# Varying an antibody against RsfS, step by step

The target was the ribosomal silencing factor RsfS from Gammaproteobacteria: MAISADTTLLELASTALDDGKAKDMVTLDVRALTTVTDHMLICSGTSQRHVKSLAENLVKTCKDAGYQPSGIEGLDEGEWVLVDLGGVVAHVMQPQARAFYQLEKLWSMGPSSMDDSQADDAEIQE

The starting antibody Fv, numbered sequentially along each chain, was: VH: QVQLQQSGPRLVRPSQTLSLTCAISGDSVSTDLEQWSWIRQSPSRGLEWLGRTFYNKEWVNDYAVSVKSRITVNPDTSRNQFTLQLNSVTPEDTALYYCARGIVKTNAFDIWGQGTLVTVSS VL: QSALTQPASVSGSPGQSITISCTGTSSDFRASGDLSWYQQHPDKAPKVLLYEVSKRASGVSSRFSGSKSGNTASLTISGLQAEDQADYHCSSLYMFLGLVFGGGTKLTVL

The predicted pose of the binder on its target:
């Protein structure tokens, strides 16, 4: 079985973020929800500096392995950095930004079982 | 042939809740991989996507950041419809409101309701 | 304020080709790549023409074509007809946060 470029890239990006001590990392398969990318990595940094360091290391690691980023957004602010690697999009966020934007809620396909944190707000509104 | 029929009040006072209904014929609100969106249009803002609901093993809601704190989009499978509730309206919420069906994956809206002009004023 | 910029108006004569642009307002427009085009006649709801940049919706004439290069997407209408006089809107996923529409372009057929 041939290893796809997305599988190799996803593992590389995940490892780079994990090596930098990213917090609360989540991987989402978004292929059913969009045609823009295949997988989304969402993680947290503990400070502006940590978020920037995680994103910079991710970019460097991916470039060194031959994966050129298509774009980088938010690096200077260090609050929410988006790194577009094509088949993978990484979101490196401070916790308050992550809670505000709720990207995980937006980009989940709906779990096989109920996610308790997502269901609380939906049930109240229903 | 899929059709969307809108209903609801056309005049709403500031601070109240705007409520609209979109009835679906020729399709089901629970059809997998189809989304049910509300989109509004005004001269100053143009077209503005507000939010959606769709079914994928469970109901999922997705709201524009600009209205997230005030909006609810609810499916109603027994009546085959979906609704918009927009709380705490101001005159800036005056617009022509559309419901629309789209494909979740592409966000392309191929079926639109007829539109409801909602005025928010005292 | 829209993240997608369109010219306010364009015009052309019957039989000509015209192009309507849709440009991302950030240098990183590539991070949102799924793009659609809508036609809207006066007092009517929008009608989807193209999705995924260049795919035509069912029943849409091959006179309508789309492309995207860098931060700019283009809708091209060839063999312009009087019935093409309408407003045209682009839309795209923006920053993975939701959909945005361009400001719209009024096409006048002379």
């Amino acid at each position: 079985m041939a290893i796809s470029a997305d599988t190799t890239l996803l593992e590389l990006a995940s490892t780079a973020l994990d090596d930098g001590k990213a917090k609360d990392m989540v991987t989402l398969d978004v292929r059913a929800l969009t045609t823009v990318t295949d997988h989304m990595l969402i993680c947290s940094g503990t400070s502006q500096r940590h978020v920037k360091s995680l994103a910079e290391n991710l970019v460097k690691t991916c470039k060194d392995a031959g994966y050129q980023p298509s774009g980088i957004e938010g690096l200077d602010e260090g609050e929410w950095v988006l790194v577009d690697l094509g088949g993978v999009v990484a979101h490196v966020m401070q916790p308050q930004a992550r809670a505000f934007y709720q990207l995980e809620k937006l980009w989940s396909m709906g779990p096989s079982s109920m996610d308790d944190s997502q269901a609380d707000d939906a049930e109240i509104q229903e | 042939q899929v059709q969307l029929q809108q209903s609801g009040p056309r005049l709403v006072r500031p601070s109240q809740t705007l409520s609209l209904t979109c009835a679906i014929s020729g399709d089901s609100v629970s059809t997998d991989l189809e989304q049910w969106s509300w989109i509004r249009q005004s001269p100053s803002r143009g077209l503005e996507w507000l939010g959606r609901t769709f079914y994928n093993k469970e109901w999922v809601n997705d709201y524009a950041v600009s209205v997230k704190s005030r909006i609810t989009v609810n499916p109603d499978t027994s009546r085959n419809q979906f609704t918009l509730q927009l709380n705490s309206v101001t005159p800036e919420d005056t617009a022509l409101y559309y419901c629309a069906r789209g494909i979740v994956k592409t966000n392309a809206f191929d079926i639109w309701g007829q539109g409801t002009l909602v005025t928010v004023s005292s | 304020q829209s993240a997608l910029t369109q010219p306010a108006s364009v015009s052309g004569s019957p039989g000509q080709s015209i192009t309507i642009s849709c440009t991302g307002t950030s240098s990183d427009f590539r991070a949102s790549g799924d793009l659609s085009w809508y036609q809207q006649h006066p007092d009517k709801a929008p009608k989807v023409l193209l999705y995924e940049v260049s795919k035509r919706a069912s029943g849409v004439s091959s006179r309508f074509s789309g492309s995207k290069s860098g931060n700019t997407a283009s809708l091209t209408i060839s063999g312009l007809q009087a019935e093409d006089q309408a407003d045209y809107h682009c839309s795209s996923l923006y920053m993975f946060l939701g959909l945005v529409f361009g400001g719209g372009t009024k096409l006048t057929v002379l």

The structures and binding effects described here may be plausible, but all were computed rather than measured.

Step 1. VH Phe54Ser and VH Val104Ile together made predicted affinity fall sharply from that of the starting design, which remained the parent. Both original side chains had rested against target Leu33. Serine gave up an aromatic ring suited to that greasy residue, but the variant could not be placed reliably on the target, leaving the cause uncertain.

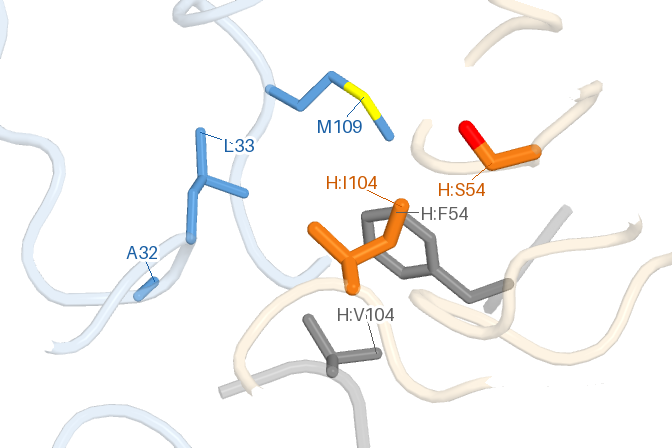
VH Phe54Ser and Val104Ile are shown with target Ala32, Leu33 and Met109, with old side chains gray, new ones orange and target residues blue. These views use one predicted model apiece and draw its polar contacts as dashes; the text goes by what most predictions agree on, which may be fewer bonds.

Step 2. With VH Val104Trp and VL Gly33Glu, predicted affinity fell. The tryptophan reached beyond target Leu33 to Leu106, Trp107 and Met109, and the glutamate met Val36. However, the antibody shifted, and VH Lys105 lost its hold on target Arg31, Thr34 and Thr35, which may have outweighed the gains.

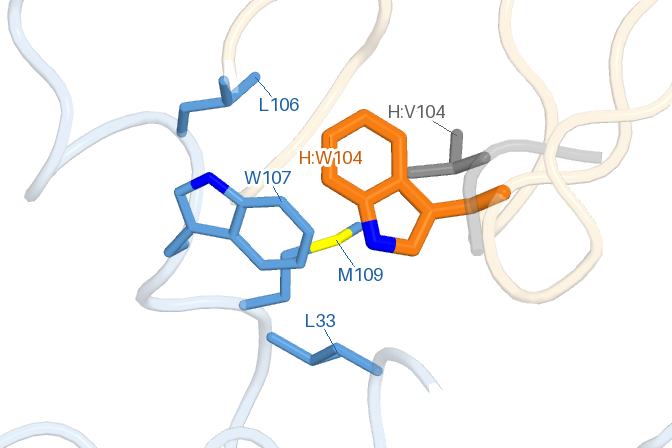
VH Val104Trp is shown with target Leu33, Leu106, Trp107 and Met109.

Step 3. VL Glu52Ile and VL Leu93Pro came next, and predicted affinity fell. Position 52 had only grazed the target, whereas the leucine had leaned on target Trp107. Proline lost that contact, and in the shifted complex the salt bridge from VL Arg30 to target Asp84 also broke.

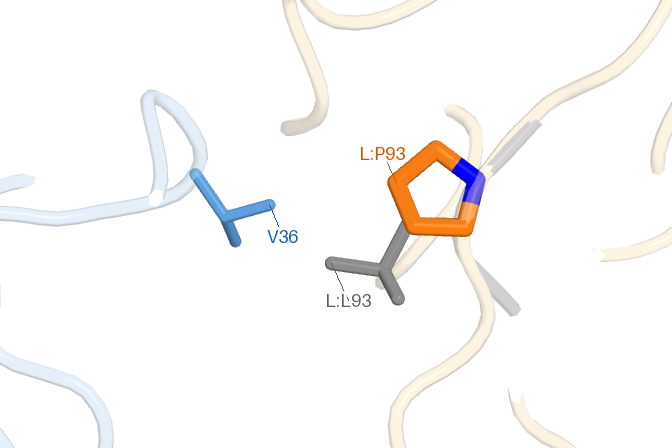
VL Leu93Pro is shown beside target Val36.

Step 4. Pairing VH Lys105Trp with VL Leu93Met lowered predicted affinity. Methionine still touched target Trp107. The lysine had lain along target Ala32 to Thr35 and hydrogen-bonded to the Arg31 backbone, while tryptophan met Leu33, Trp107 and Met109 as the antibody moved. Losing most of that loop contact was a plausible cost.

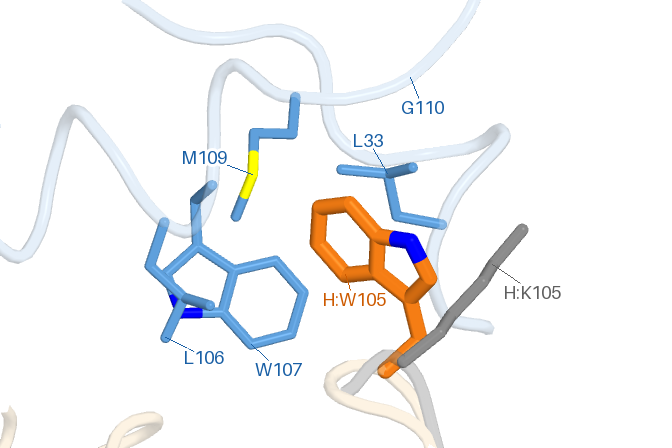
VH Lys105Trp appears with target Leu33, Trp107 and Met109.

Step 5. After VH Lys105Tyr and VL Ser26Tyr, predicted affinity fell steeply. No dependable model of the complex emerged. The serine had merely brushed target Glu73, so losing the lysine's grip on the target loop seemed the likelier cause, though neither swap was tested alone.

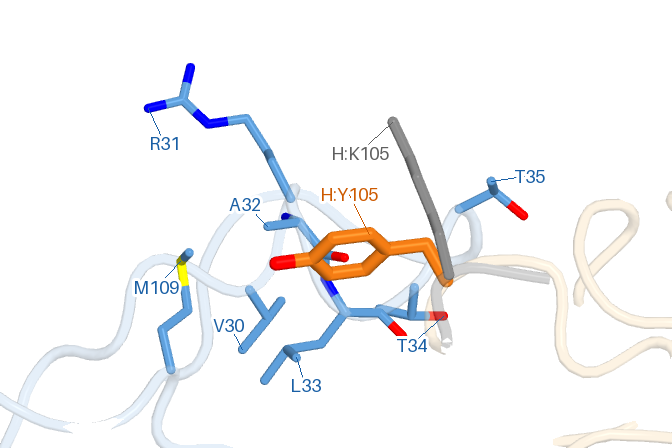
VH Lys105Tyr is overlaid on the parent complex near target Arg31 to Thr35.

Step 6. VL Leu97Met left predicted affinity about level, and the parent was kept. Methionine touched the same target residues as leucine (Trp80, Tyr101 and Leu103), suggesting that this hydrophobic patch accepted either shape.

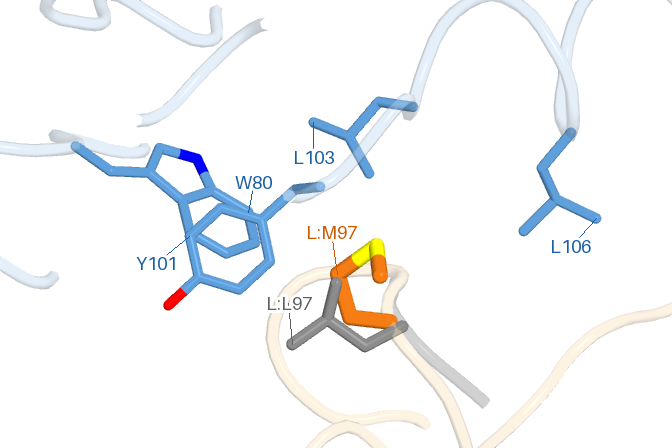
VL Leu97Met is shown with target Trp80, Tyr101 and Leu103.

Step 7. VL Leu93Ile alone made predicted affinity fall. The side chain traded target Trp107 for Val36, the antibody shifted, and VL Met95 came away from target Glu73 and Trp80. Isoleucine matches leucine in size but branches nearer the backbone, so shape probably mattered here.

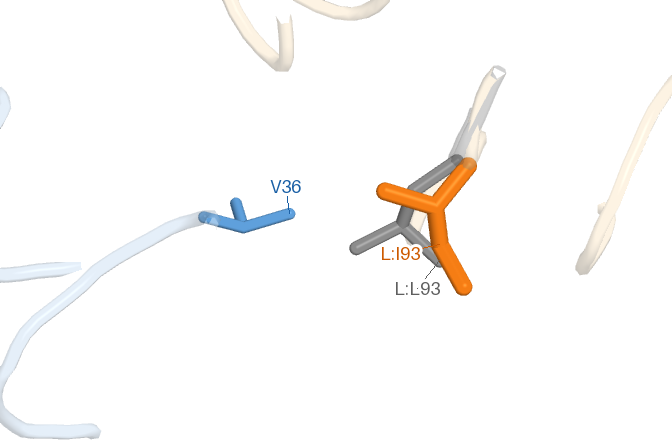
VL Leu93Ile appears beside target Val36.

Step 8. With VL Leu97Val, predicted affinity hardly moved, and the parent stayed. The shorter valine retained target Trp80 and Leu103 but no longer reached Tyr101. The salt bridge from VL Arg30 to target Asp84 also vanished, so neither lost contact appeared essential.

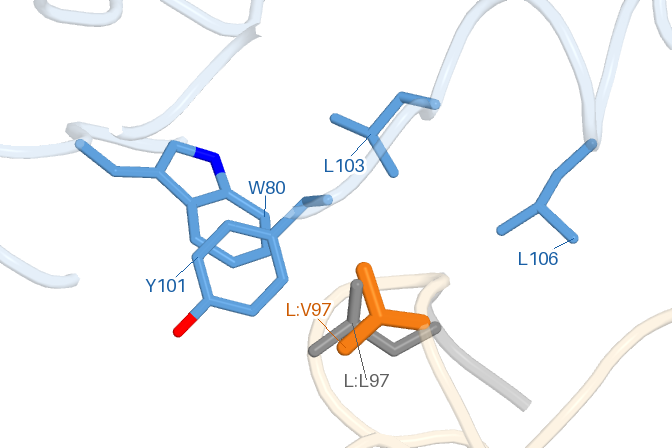
VL Leu97Val is drawn with target Trp80, Tyr101 and Leu103.

Step 9. VL Met95Phe and VL Phe96Tyr raised predicted affinity, giving a new parent. These CDR-L3 neighbours essentially exchanged partners. VL Phe95 took over the largely hydrophobic target patch of Val36, Thr37, Met40, Val89 and Trp107. VL Tyr96 moved onto methionine's former partners, target Glu73, Trp80 and Leu82, and hydrogen-bonded to the Trp80 backbone. A ring on each patch, plus that bond, may explain the gain, although VL Leu93 lost target Trp107.

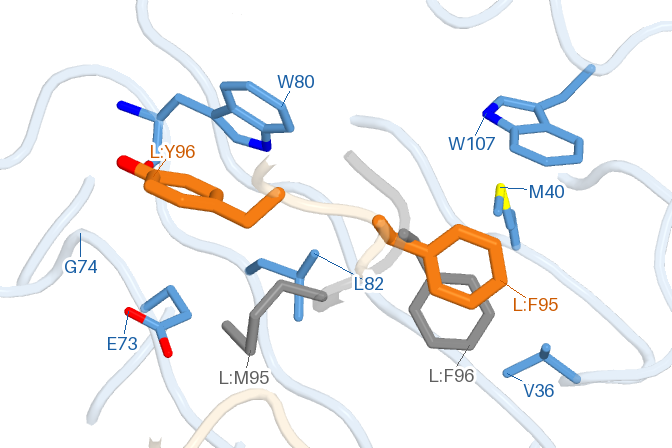
VL Met95Phe and Phe96Tyr are shown with target Val36, Met40, Glu73, Trp80, Leu82 and Trp107.

Step 10. On this parent, VH Asn56Tyr and VH Lys105Thr brought a large fall in predicted affinity. Both old side chains had hydrogen-bonded to the target backbone, asparagine at Ser108 and lysine at Arg31. A bulky tyrosine and a short threonine may have been unable to replace them, but the modelled complex was too uncertain to tell.

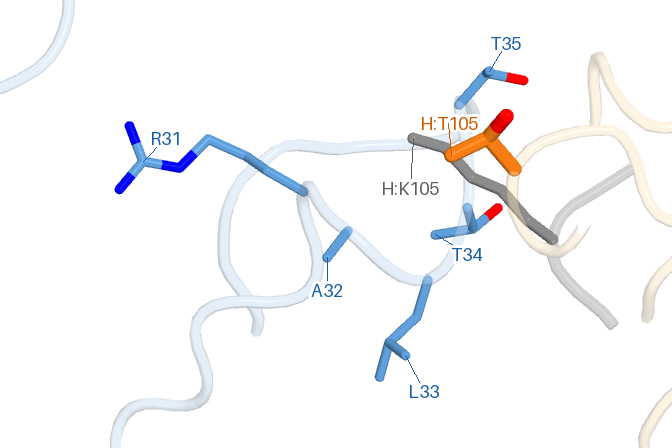
VH Lys105Thr is shown with target Arg31 to Thr35.

Step 11. When VH Asn56Trp was combined with VL Asp28Arg, predicted affinity fell. Arginine replaced a like-charge encounter with target Glu73 by a salt bridge, and tryptophan bonded to the backbone of target Met109 instead of Ser108. These contacts looked reasonable and did not explain the decline.

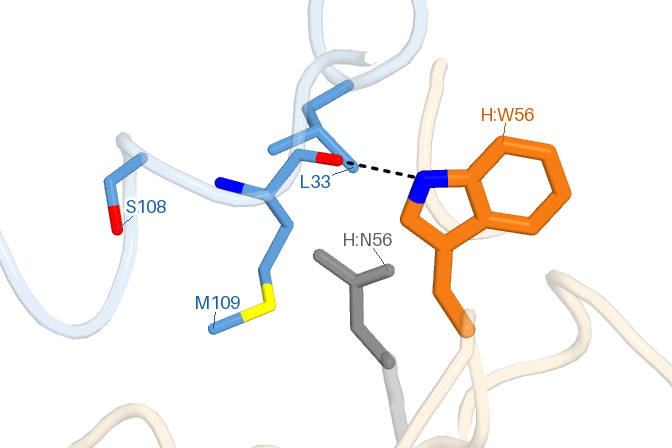
VH Asn56Trp appears with target Leu33, Ser108 and Met109.

Step 12. VH Phe54Glu with VL Asp28Tyr sent predicted affinity far below the parent's. The tyrosine settled against target Glu73 and Leu82, but the antibody shifted. The phenylalanine had been resting on target Leu106, whereas glutamate found no stable partner, perhaps because its charge suited that nonpolar surface poorly.

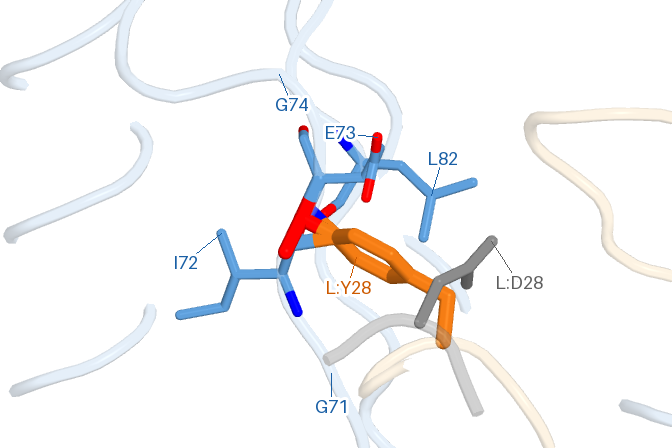
VL Asp28Tyr is drawn with target Gly71 to Gly74 and Leu82.

Step 13. Following VH Val60Phe and VL Phe95His, predicted affinity fell heavily. The valine had touched target Leu106, and VL Phe95 had covered the patch around target Met40. Crowding at the first site or a polar ring at the second could have been responsible, but there was no trustworthy structure to check.

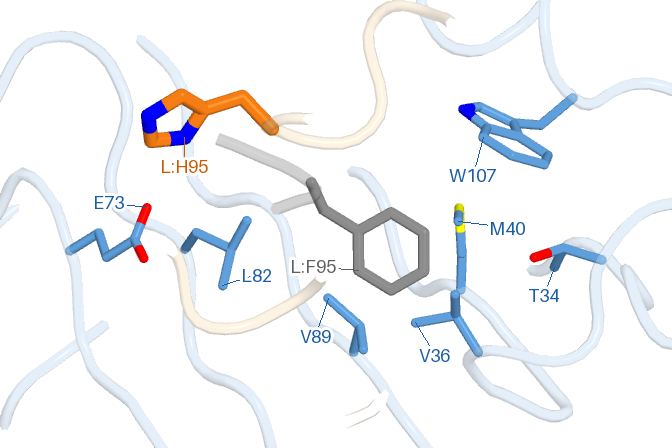
VL Phe95His is shown with target Val36, Met40, Val89 and Trp107.

Step 14. VL Phe29Ile made predicted affinity rise and was carried forward. Phenylalanine had only skimmed target Ser70, and isoleucine made no lasting contact. Elsewhere, VH Lys105 and VL Asp34 gained hydrogen bonds from their backbones to target Thr35. The effect was probably indirect, perhaps through how CDR-L1 settled.

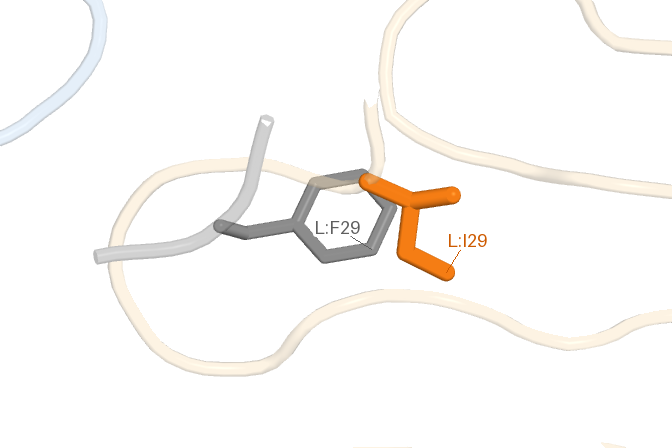
VL Phe29Ile is shown with no target residue near enough to draw.

Step 15. With VL Leu93Tyr, predicted affinity rose, and the variant became the parent. Leucine had by then been touching target Val36, whereas tyrosine reached Trp107. Contact between aromatic rings plausibly helped, even though VH Val65 lost touch with target Tyr101.

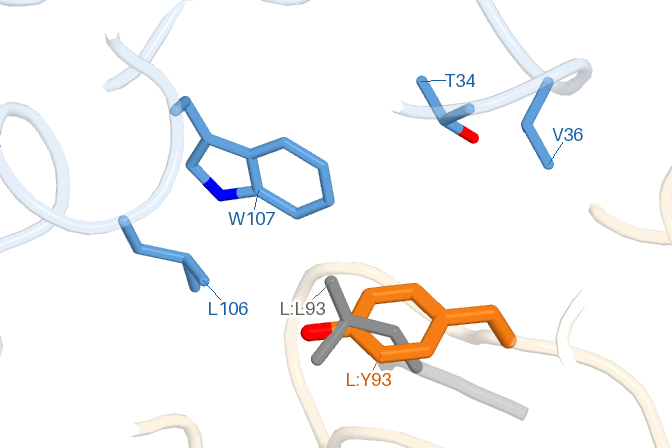
VL Leu93Tyr appears with target Thr34, Val36, Leu106 and Trp107.

Step 16. VL Asp34Glu and VL Tyr93Phe together cut predicted affinity sharply. Phenylalanine still met target Trp107, and glutamate hydrogen-bonded to Thr34 and Thr35, so the contacts offered no clear explanation. The missing hydroxyl, the longer acid or both could have mattered.

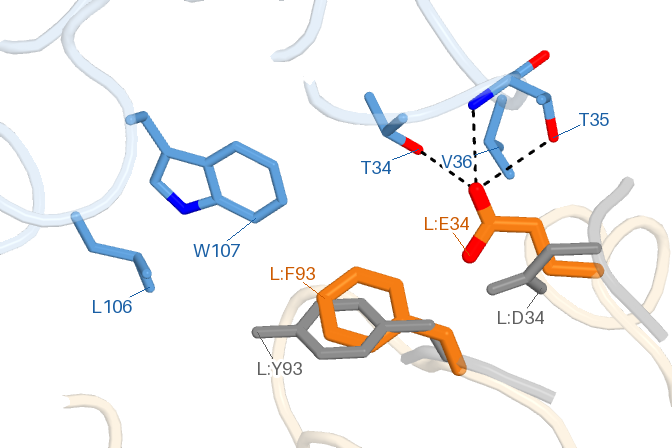
VL Asp34Glu and Tyr93Phe are drawn with target Thr34, Thr35, Val36 and Trp107.

Step 17. VH Trp59Pro left predicted affinity essentially unchanged and was not kept. Both residues only grazed target Lys105, which may explain why so drastic a swap was tolerated. VH Asn56 gained a bond to the backbone of target Gly110, while VH Lys105 lost contact with target Ala32.

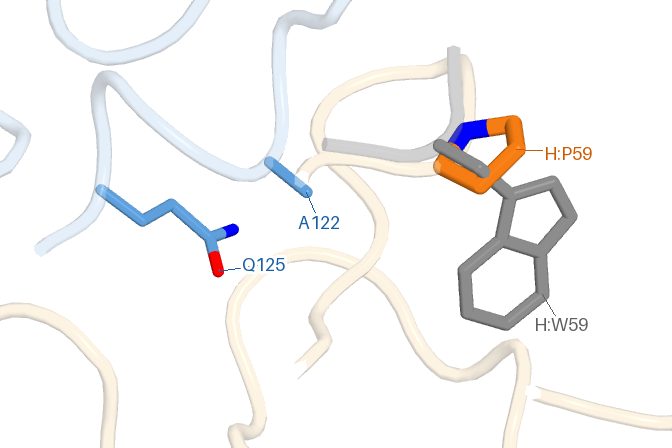
VH Trp59Pro is shown with target Ala122 and Gln125.

The best design came from step 15 and carried VL Phe29Ile, Leu93Tyr, Met95Phe and Phe96Tyr. Its predicted affinity was far above that of the start, and its interface was modelled with confidence.

Its sequence was: VH: QVQLQQSGPRLVRPSQTLSLTCAISGDSVSTDLEQWSWIRQSPSRGLEWLGRTFYNKEWVNDYAVSVKSRITVNPDTSRNQFTLQLNSVTPEDTALYYCARGIVKTNAFDIWGQGTLVTVSS VL: QSALTQPASVSGSPGQSITISCTGTSSDIRASGDLSWYQQHPDKAPKVLLYEVSKRASGVSSRFSGSKSGNTASLTISGLQAEDQADYHCSSYYFYLGLVFGGGTKLTVL

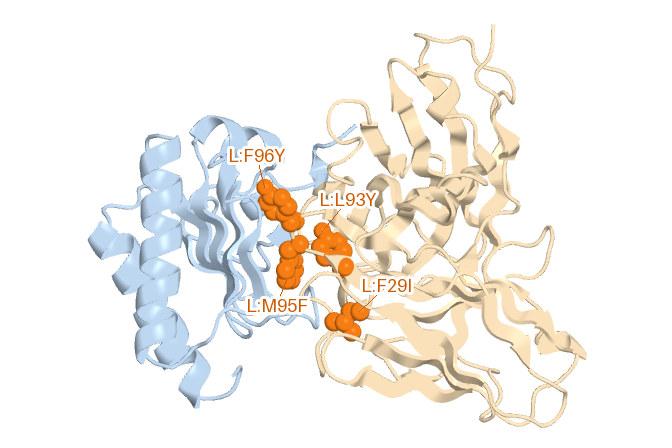
The whole final complex is shown with the target pale blue, the antibody pale orange and the swapped side chains as orange spheres.

For this target, the predictions favored aromatic side chains in CDR-L3: VL Phe95 on the hydrophobic patch around target Val36 and Met40, VL Tyr96 hydrogen-bonded to the backbone of target Trp80, and VL Tyr93 against target Trp107. The first two were supported only as a pair. Just off the interface, isoleucine was preferred to phenylalanine at VL 29.

They also favored keeping VH Lys105 and VL Asp34 along the target loop from Arg31 to Val36, VH Asn56 at the backbone of target Ser108, and nonpolar VH Phe54 and Val104 on target Leu106 and Leu33. Every variant that replaced one of these lost predicted affinity, though always alongside a second swap. VL 97 and VH 59 tolerated the swaps tried. The clearest choice to avoid was isoleucine at VL 93, while paired swaps argued against proline there and against polar side chains at VH 54 or VL 95.